# A nanobody against a Streptomyces winged helix-turn-helix regulator

The target is a winged helix-turn-helix transcriptional regulator from Streptomyces.

Target sequence: MTRKRARDTDVCGVTAAVAVIDGKWKTLLLWLLEAGPHRPGELRRKIPDISEKVLTQALREMESDELVHREVHDVVPPKTVYSLTEEGRALSAALAPVAAWGHRRIDRLVAERVVPS

Starting nanobody, numbered sequentially along the chain: QVQLVESGGGLVQAGGSLRLSCVVSGSISSLNYVGWYRQAPGKQRELVAAIFGASSTYYVDSVKGRFTISKDNAKKTVYLQMNSLKPEDTADYFCNLRSFLEGYVNVWGQGTQVTVSS

In silico complex, binder last:
Amino acid sequence: MTRKRARDTDVCGVTAAVAVIDGKWKTLLLWLLEAGPHRPGELRRKIPDISEKVLTQALREMESDELVHREVHDVVPPKTVYSLTEEGRALSAALAPVAAWGHRRIDRLVAERVVPS
Amino acid sequence: QVQLVESGGGLVQAGGSLRLSCVVSGSISSLNYVGWYRQAPGKQRELVAAIFGASSTYYVDSVKGRFTISKDNAKKTVYLQMNSLKPEDTADYFCNLRSFLEGYVNVWGQGTQVTVSS
């Protein structure tokens, strides 16, 4: 293997950022964890539609992307707590203008469905 | 179920200040997104300031440095402190609450009028 082909995530910052928040749940988890550390059970109670398997997978992917920190307390059974890393907090802050844009888009789409008389 | 009641509007001279309040009534577990919007006569409603997550905020450029959004989770209240008001800030001001977590909530208050005279 003589040369690795460049990916969009290697050369486009927006593509790289979007890649770490892929899927339905990661942006929501990012914002829940901004409020403070959570155990997996607490996250599931706040997102009742997420399955335990999907939550665990999303959190592992976010840990691999250095967005969350997983702390395992030395007890039996082990107690796991997730929190944002410095990088996760930086990404969350960077998403605020995007979220504002998205909310204006929601306003536009809702207005198109409900035509004022 | 969930209702929003705005208050604090009124008539004020240019350069003055007002503090708007948005009280959330009913059962809701969190203030995931609360935005202050404004609508002048003949114009579309525009986002002015928003608070989301634990502490993330957004301001439209025309109000940066003059307006401050904040919340009090214990009182289920969101505030918009409006300083250095200008005649172009004259509008009906509405608060909006959105949450995915409570079975999709997207509710508006009835608004409070702010009039800034020169």

Every structure and every gain or loss in binding described here is computed rather than measured.

## 1. Positions 33, 53, 56 and 57

If the starting nanobody, the first template, takes serine in place of Tyr33, aspartate in place of Gly53, threonine in place of Ser56 and leucine in place of Thr57, it is predicted to bind far less strongly. In the template, Tyr33 rests against target His103, Ser56 hydrogen-bonds to target Glu34, and Gly53 grazes target Trp31 and Glu34. The variant cannot be placed reliably on the target. Repulsion between Asp53 and that glutamate is one possible cause, and the template stands.

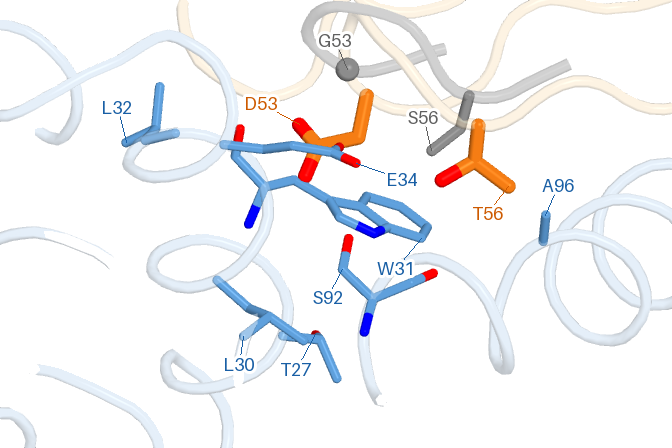
Aspartate at 53 and threonine at 56, laid onto the template's pose near target Trp31 and Glu34, with old side chains gray, new ones orange and target residues blue. In every panel, a dashed line is a polar contact in that particular model; the discussion ignores those that don't recur across predictions.

## 2. Positions 30, 53, 56 and 101

If you put aspartate in place of Ser30, alanine in place of Gly53, threonine in place of Ser56 and tyrosine in place of Leu101, predicted binding goes up. In CDR2, Ala53 sits against target Trp31 and Glu34, which glycine only brushed. Thr56 keeps the hydrogen bond to that glutamate and adds a backbone one, while binder Ala54 trades its packing there for a backbone hydrogen bond.

Tyr101 retains leucine's contact with target Leu28 but not Lys46, and position 30 makes no lasting contact either way. A closer CDR2 fit is the likeliest explanation, though no replacement is tested alone. This variant becomes the template.

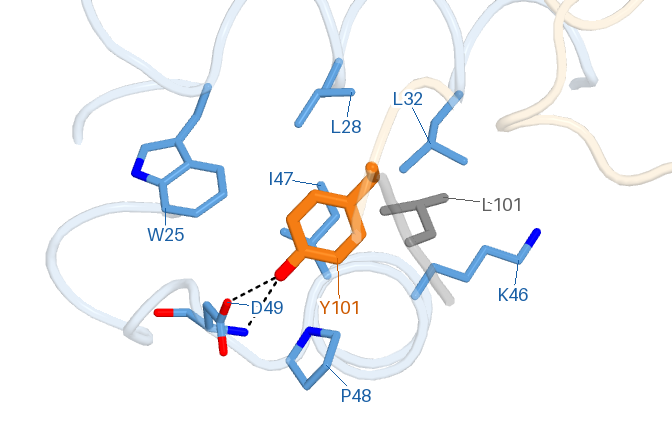
Tyrosine in place of Leu101, near target Leu28, Leu32 and Lys46.

## 3. Position 55

For the variant with histidine in place of Ser55, we expect binding to be stronger than the template's. Histidine preserves the backbone hydrogen bond to target Glu34 and also lies against that residue, probably because its ring offers more surface than serine does. Nearby, binder Phe52 gains contact with target Trp31, and binder Ala54 again nestles against the glutamate. His55 is carried forward.

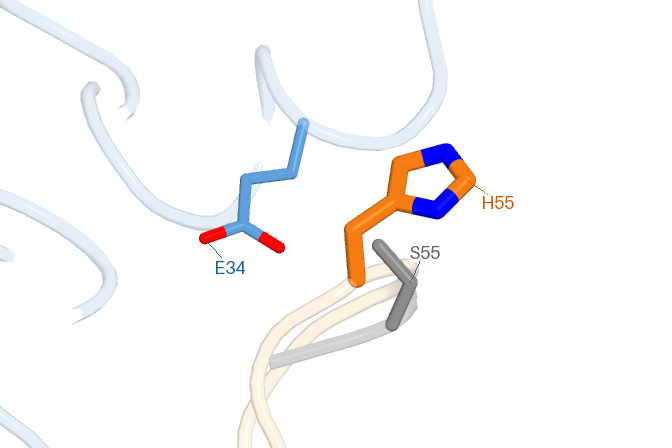
Histidine in place of Ser55, beside target Glu34.

## 4. Positions 33, 52, 53 and 101

With isoleucine in place of Tyr33, tyrosine in place of Phe52, glutamine in place of Ala53 and alanine in place of Tyr101, the modelled interface becomes much weaker. In the current template, Tyr33 has no persistent partner, Tyr101 meets target Leu32 and Lys46, and Phe52 lies among target Trp31, Ala96, Ala99, Ala100 and His103. No dependable structure emerges for the variant. Added polar bulk at 52 and 53 may suit this largely nonpolar patch poorly, and the template is kept.

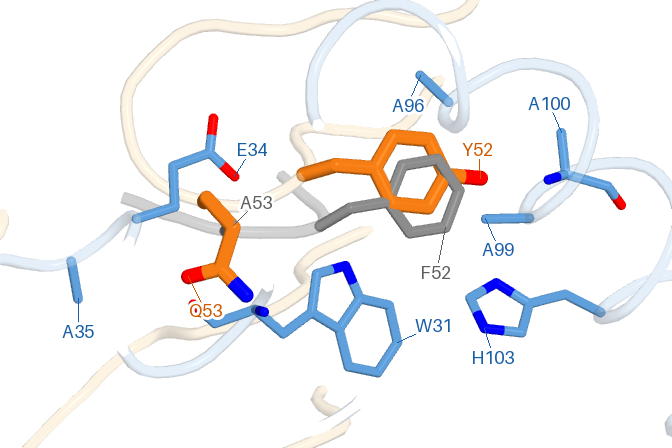
Tyrosine at 52 and glutamine at 53, near target Trp31, Glu34 and Ala99.

## 5. Positions 33, 58 and 98

The change is isoleucine in place of Tyr33, threonine in place of Tyr58 and serine in place of Arg98, and the predicted hold on the target is far looser. The template's Tyr58 covers target Ala96, Pro97 and Ala100, while its Arg98 leans on target His103 and forms a salt bridge with target Asp107. The variant's position is uncertain, but the shorter side chains would plausibly give up both the cover and the ion pair. None of these replacements is retained.

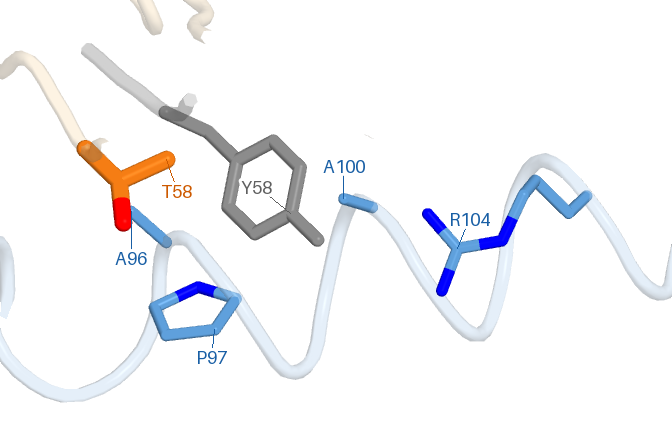
Threonine in place of Tyr58, near target Ala96, Pro97 and Ala100.

## 6. Positions 33, 100 and 102

Once the sequence has glutamine in place of Tyr33, isoleucine in place of Phe100 and glycine in place of Glu102, predicted affinity is higher. None of the outgoing residues engages the target consistently in the template, and each newcomer does. Gln33 lies against target Trp31 and hydrogen-bonds to target His103, Ile100 meets the hydrophobic target pair Leu28 and Trp31, and Gly102 forms a main-chain hydrogen bond with the backbone of target Lys46.

Glycine's flexibility may help CDR3 settle against this surface, but the contributions cannot be separated. All three enter the template.

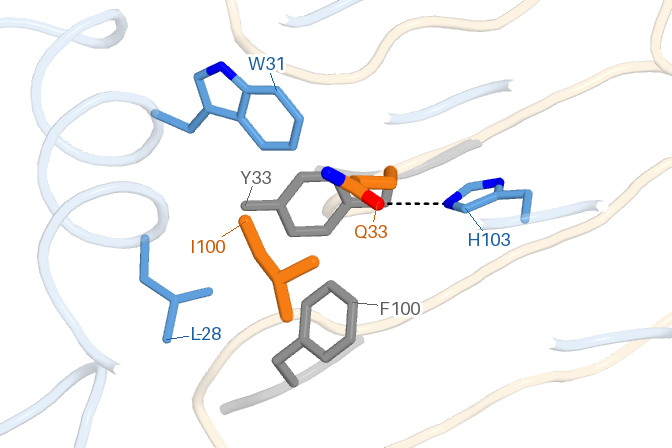
Glutamine at 33 and isoleucine at 100, with target Leu28, Trp31 and His103.

## 7. Positions 52, 56 and 102

If the binder is given threonine in place of Phe52, aspartate in place of Thr56 and glutamate in place of Gly102, it is expected to bind much less strongly. With no trustworthy model of this complex, the reasons are inferred. Threonine is probably too small to span target Trp31 and the neighboring alanines as phenylalanine does, and aspartate puts a negative charge where threonine bonds to target Glu34. The template is unchanged.

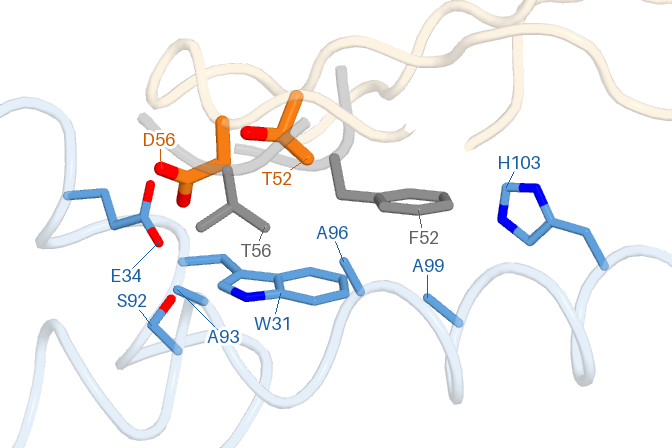
Threonine at 52 and aspartate at 56, laid onto the template's pose near target Trp31, Glu34 and Ala96.

## 8. Positions 100, 101, 102 and 104

If you put glycine in place of Ile100, leucine in place of Tyr101, valine in place of Gly102 and threonine in place of Tyr104, computed binding goes down. Gly100 loses the contacts with target Leu28 and Trp31, and Val102 merely skims target Lys46, without the backbone hydrogen bond. Leu101 keeps target Leu32 but exchanges Lys46 for Leu28, and Thr104 loses a faint contact with target Asp49.

A new hydrogen bond from binder Thr56 to target Ser92 apparently cannot offset these CDR3 losses, and the variant is set aside.

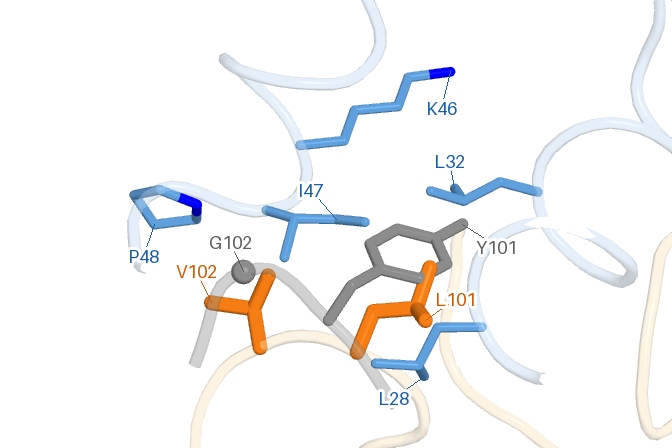
Leucine at 101 and valine at 102, near target Leu28, Leu32 and Lys46.

## 9. Position 56

For the variant with glutamate in place of Thr56, we expect binding far weaker than the template's. Threonine hydrogen-bonds to target Glu34 and fits against target Ala93 and Ala96. The variant finds no convincing placement, which suggests that a long acidic side chain is ill suited to a close-fitting site beside another carboxylate. Thr56 stays.

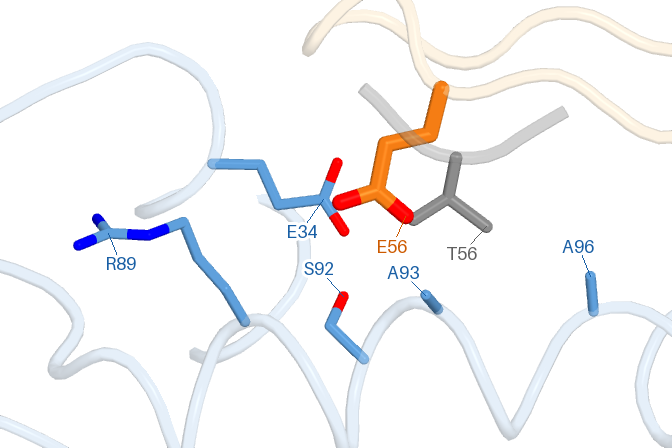
Glutamate in place of Thr56, laid onto the template's pose near target Glu34, Ala93 and Ala96.

## 10. Position 54

With arginine in place of Ala54, the interface is predicted to become much weaker. Alanine lies against target Glu34 and Ala35 and makes a backbone hydrogen bond to the former. Although arginine complements the glutamate's charge, its bulk may prevent so close an approach; the variant's geometry is too uncertain to confirm this. Ala54 is kept.

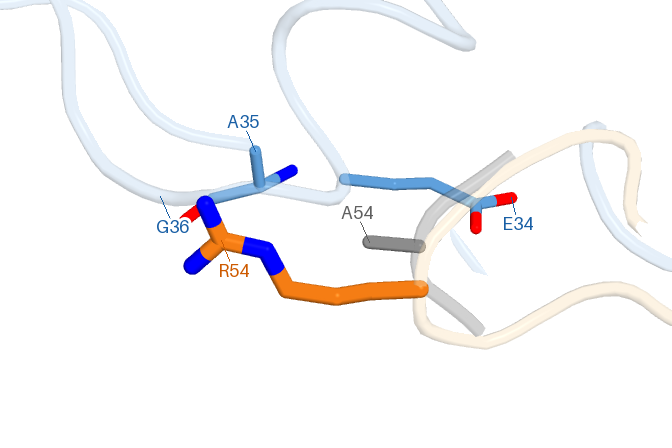
Arginine in place of Ala54, laid onto the template's pose beside target Glu34, Ala35 and Gly36.

## 11. Position 55

The change is lysine in place of His55, and the computed hold on the target is far looser. Histidine both rests against target Glu34 and forms a backbone hydrogen bond with it, whereas lysine yields no reliable bound arrangement. Losing the ring may be only part of the reason, since serine supports a defined complex in variant 2. The contacts do not explain the size of the drop. His55 remains.

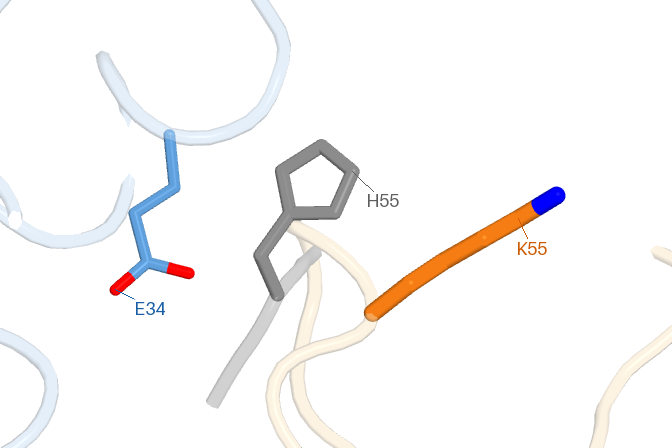
Lysine in place of His55, laid onto the template's pose beside target Glu34.

## 12. Positions 53, 100 and 102

Once the binder carries isoleucine in place of Ala53, glycine in place of Ile100 and phenylalanine in place of Gly102, expected affinity is much lower. The new contacts cannot be read with confidence. Isoleucine may crowd target Trp31 and Glu34 where a methyl group fits, and the CDR3 replacements may cost the hydrophobic contacts and backbone bond also lost in variant 8. The template stands.

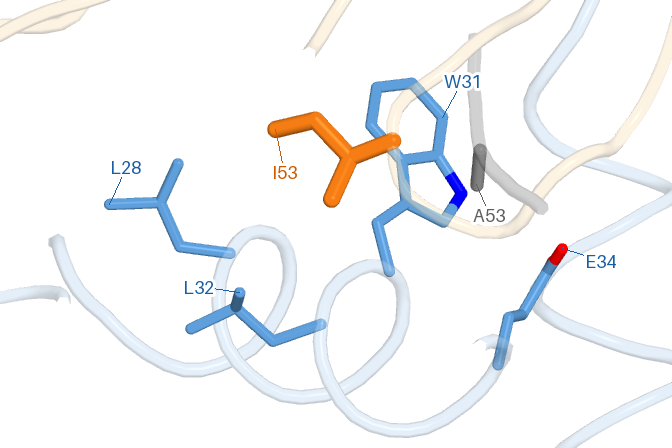
Isoleucine in place of Ala53, laid onto the template's pose near target Trp31 and Glu34.

## 13. Positions 53, 58, 98 and 102

If the binder takes tryptophan in place of Ala53, methionine in place of Tyr58, serine in place of Arg98 and glutamine in place of Gly102, it is predicted to bind far less strongly. No well-defined complex results. Tryptophan probably overfills alanine's space against target Trp31 and Glu34, and serine cannot reproduce the salt bridge to target Asp107, though any of the four may contribute. None is adopted.

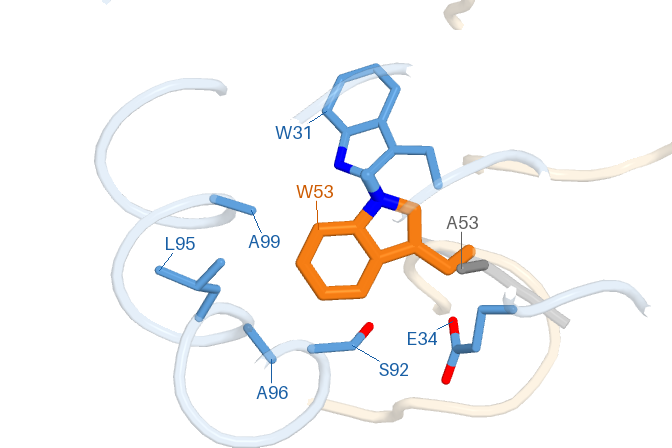
Tryptophan in place of Ala53, near target Trp31, Glu34 and Ala96.

## 14. Positions 52, 53, 58 and 101

If you put isoleucine in place of Phe52, glycine in place of Ala53, aspartate in place of Tyr58 and leucine in place of Tyr101, predicted binding falls steeply. In the template, the rings at 52 and 58 jointly cover the target helix around Ala96 and Ala100. The variant's binding mode is unresolved, but removing both rings and bringing a charge to that nonpolar face is a plausible cause. The template is retained.

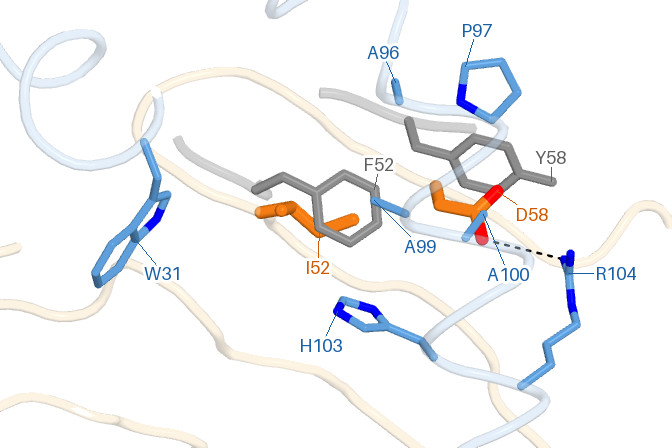
Isoleucine at 52 and aspartate at 58, near target Trp31, Ala96, Pro97 and Ala100.

## 15. Positions 54, 98 and 100

For the variant with threonine in place of Ala54, lysine in place of Arg98 and tyrosine in place of Ile100, we expect much weaker binding. The template's Arg98 hydrogen-bonds to target His103 as well as pairing with target Asp107, and lysine keeps the charge without the guanidinium group that can serve both. The larger residues at 54 and 100 may also crowd their sites. No credible structure distinguishes these possibilities, and the variant is dropped.

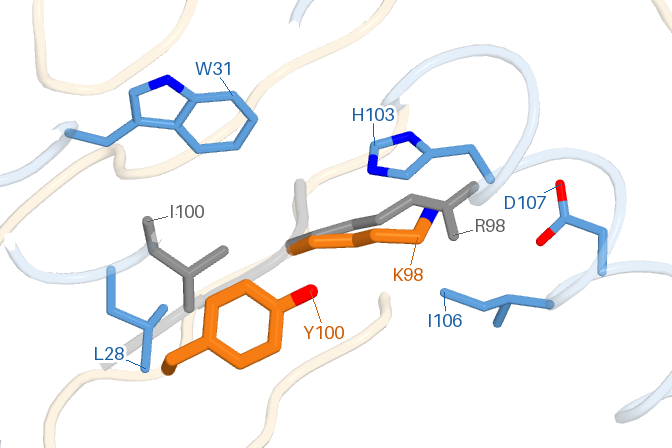
Lysine at 98 and tyrosine at 100, laid onto the template's pose near target Leu28, Trp31, His103 and Asp107.

## 16. Positions 55, 56 and 101

With serine in place of His55, serine in place of Thr56 and leucine in place of Tyr101, the computed interface becomes far weaker. All three restore starting residues, and the variant has no assured position on the target. The serines probably offer less surface to target Glu34, Ala93 and Ala96, while leucine may lose target Lys46, as in variant 8. The template carries on unchanged.

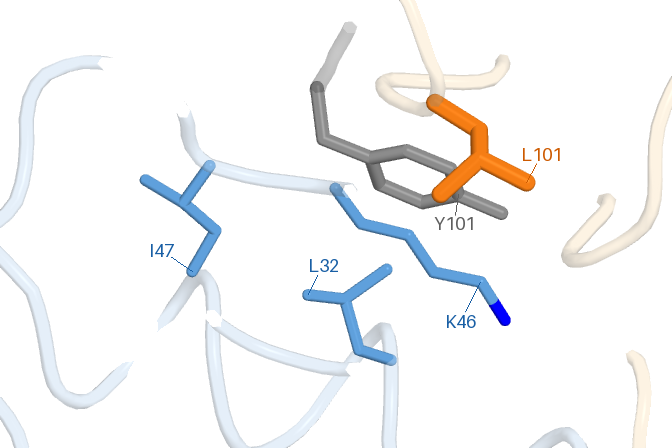
Leucine in place of Tyr101, near target Leu32, Lys46 and Ile47.

## 17. Position 58

The change is isoleucine in place of Tyr58, and the expected hold on the target is much looser. Tyrosine spreads across target Ala96, Pro97 and Ala100, while isoleucine's contacts cannot be established. Hydrophobicity alone seems insufficient here, perhaps because a shallow surface of small residues needs the reach and flat face of a ring. Tyr58 stays.

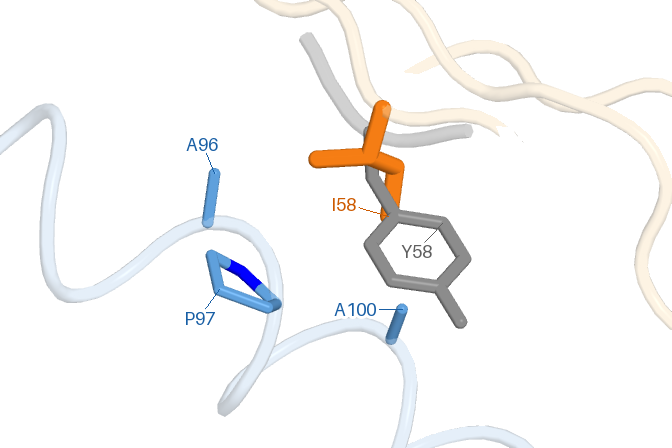
Isoleucine in place of Tyr58, with target Ala96, Pro97 and Ala100.

## 18. Positions 53, 55, 56 and 100

Once the sequence has glycine in place of Ala53, serine in place of His55, serine in place of Thr56 and phenylalanine in place of Ile100, predicted affinity is far lower. These returns to starting residues thin the interface. Gly53 only brushes target Trp31 and Glu34, Ser55 loses its backbone bond and close contact with the glutamate, and Ser56 keeps a hydrogen bond to it but loses the backbone bond and the fit against target Ala93 and Ala96.

Phe100 scarcely reaches target Leu28 despite its size, suggesting that shape matters there, and binder Tyr58 loses touch with target Ala96. The template is kept.

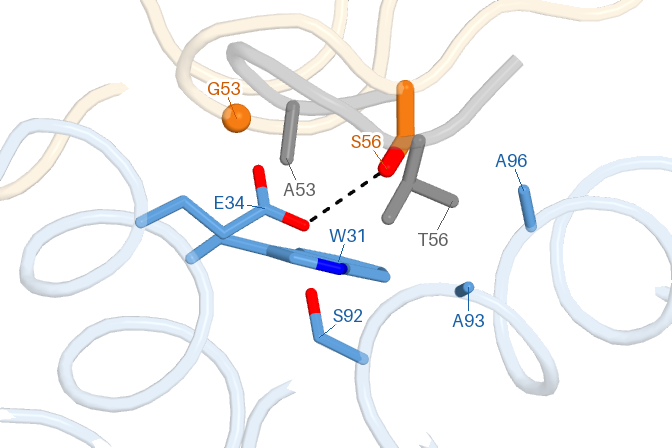
Serine at 56 and glycine at 53, near target Trp31, Glu34, Ala93 and Ala96.

## 19. Positions 58, 100 and 101

If the binder is given glutamine in place of Tyr58, aspartate in place of Ile100 and serine in place of Tyr101, it is expected to bind much less strongly. The outgoing residues cover nonpolar target surface, including Pro97, Leu28, Trp31 and Leu32. The variant gives no reliable complex, probably because polar groups pay to shed water there and gain little in return. None is carried forward.

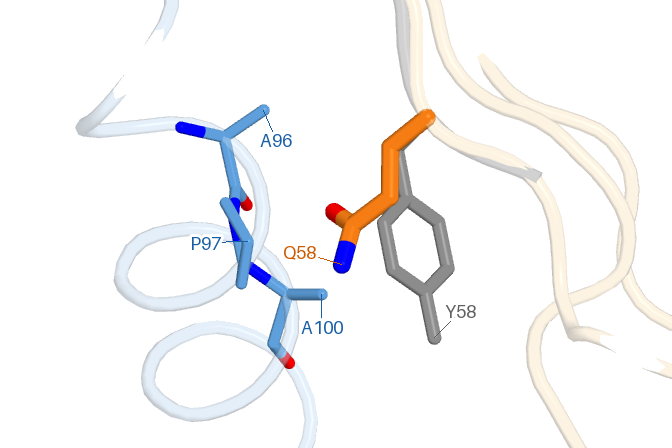
Glutamine in place of Tyr58, laid onto the template's pose near target Ala96, Pro97 and Ala100.

## The final design and what the target favors

The best design is variant 6, which includes the replacements of variants 2 and 3. It is predicted to bind far better than the starting nanobody, with moderate confidence in the modelled interface.

Final sequence: QVQLVESGGGLVQAGGSLRLSCVVSGSISDLNQVGWYRQAPGKQRELVAAIFAAHTTYYVDSVKGRFTISKDNAKKTVYLQMNSLKPEDTADYFCNLRSIYGGYVNVWGQGTQVTVSS

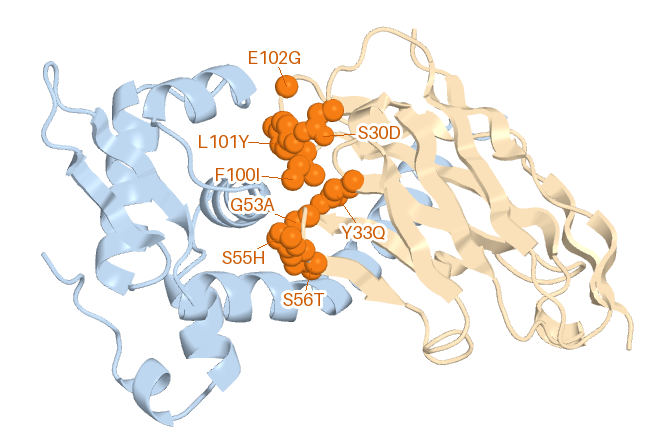
The whole final complex, with the target pale blue, the binder pale orange and side chains that differ from the start as orange spheres.

The predictions favor a CDR2 that fits closely around target Glu34. That means small alanines at 53 and 54, histidine at 55 and threonine at 56, with backbone hydrogen bonds from the last three. Of the retained replacements, only His55 shows its benefit in isolation. On either side, the aromatic rings of Phe52 and Tyr58 cover the target's alanine-rich helix.

Elsewhere, the favored binder offers hydrogen-bonding Gln33 to target His103, Arg98 to target His103 and Asp107, aliphatic Ile100 to target Leu28 and Trp31, and Tyr101 to target Leu32 and Lys46, with Gly102 bonding to that lysine's backbone. These preferences rest on contacts and combined replacements, so they are less certain.

The predictions argue most directly against long charged residues of the kinds tried at 54 to 56, even those opposite in charge to target Glu34, and against isoleucine at 58. More tentatively, they disfavor bulk at 53, loss of the arginine at 98, and small or polar side chains at 52, 58, 100 and 101, where the binder covers nonpolar surface.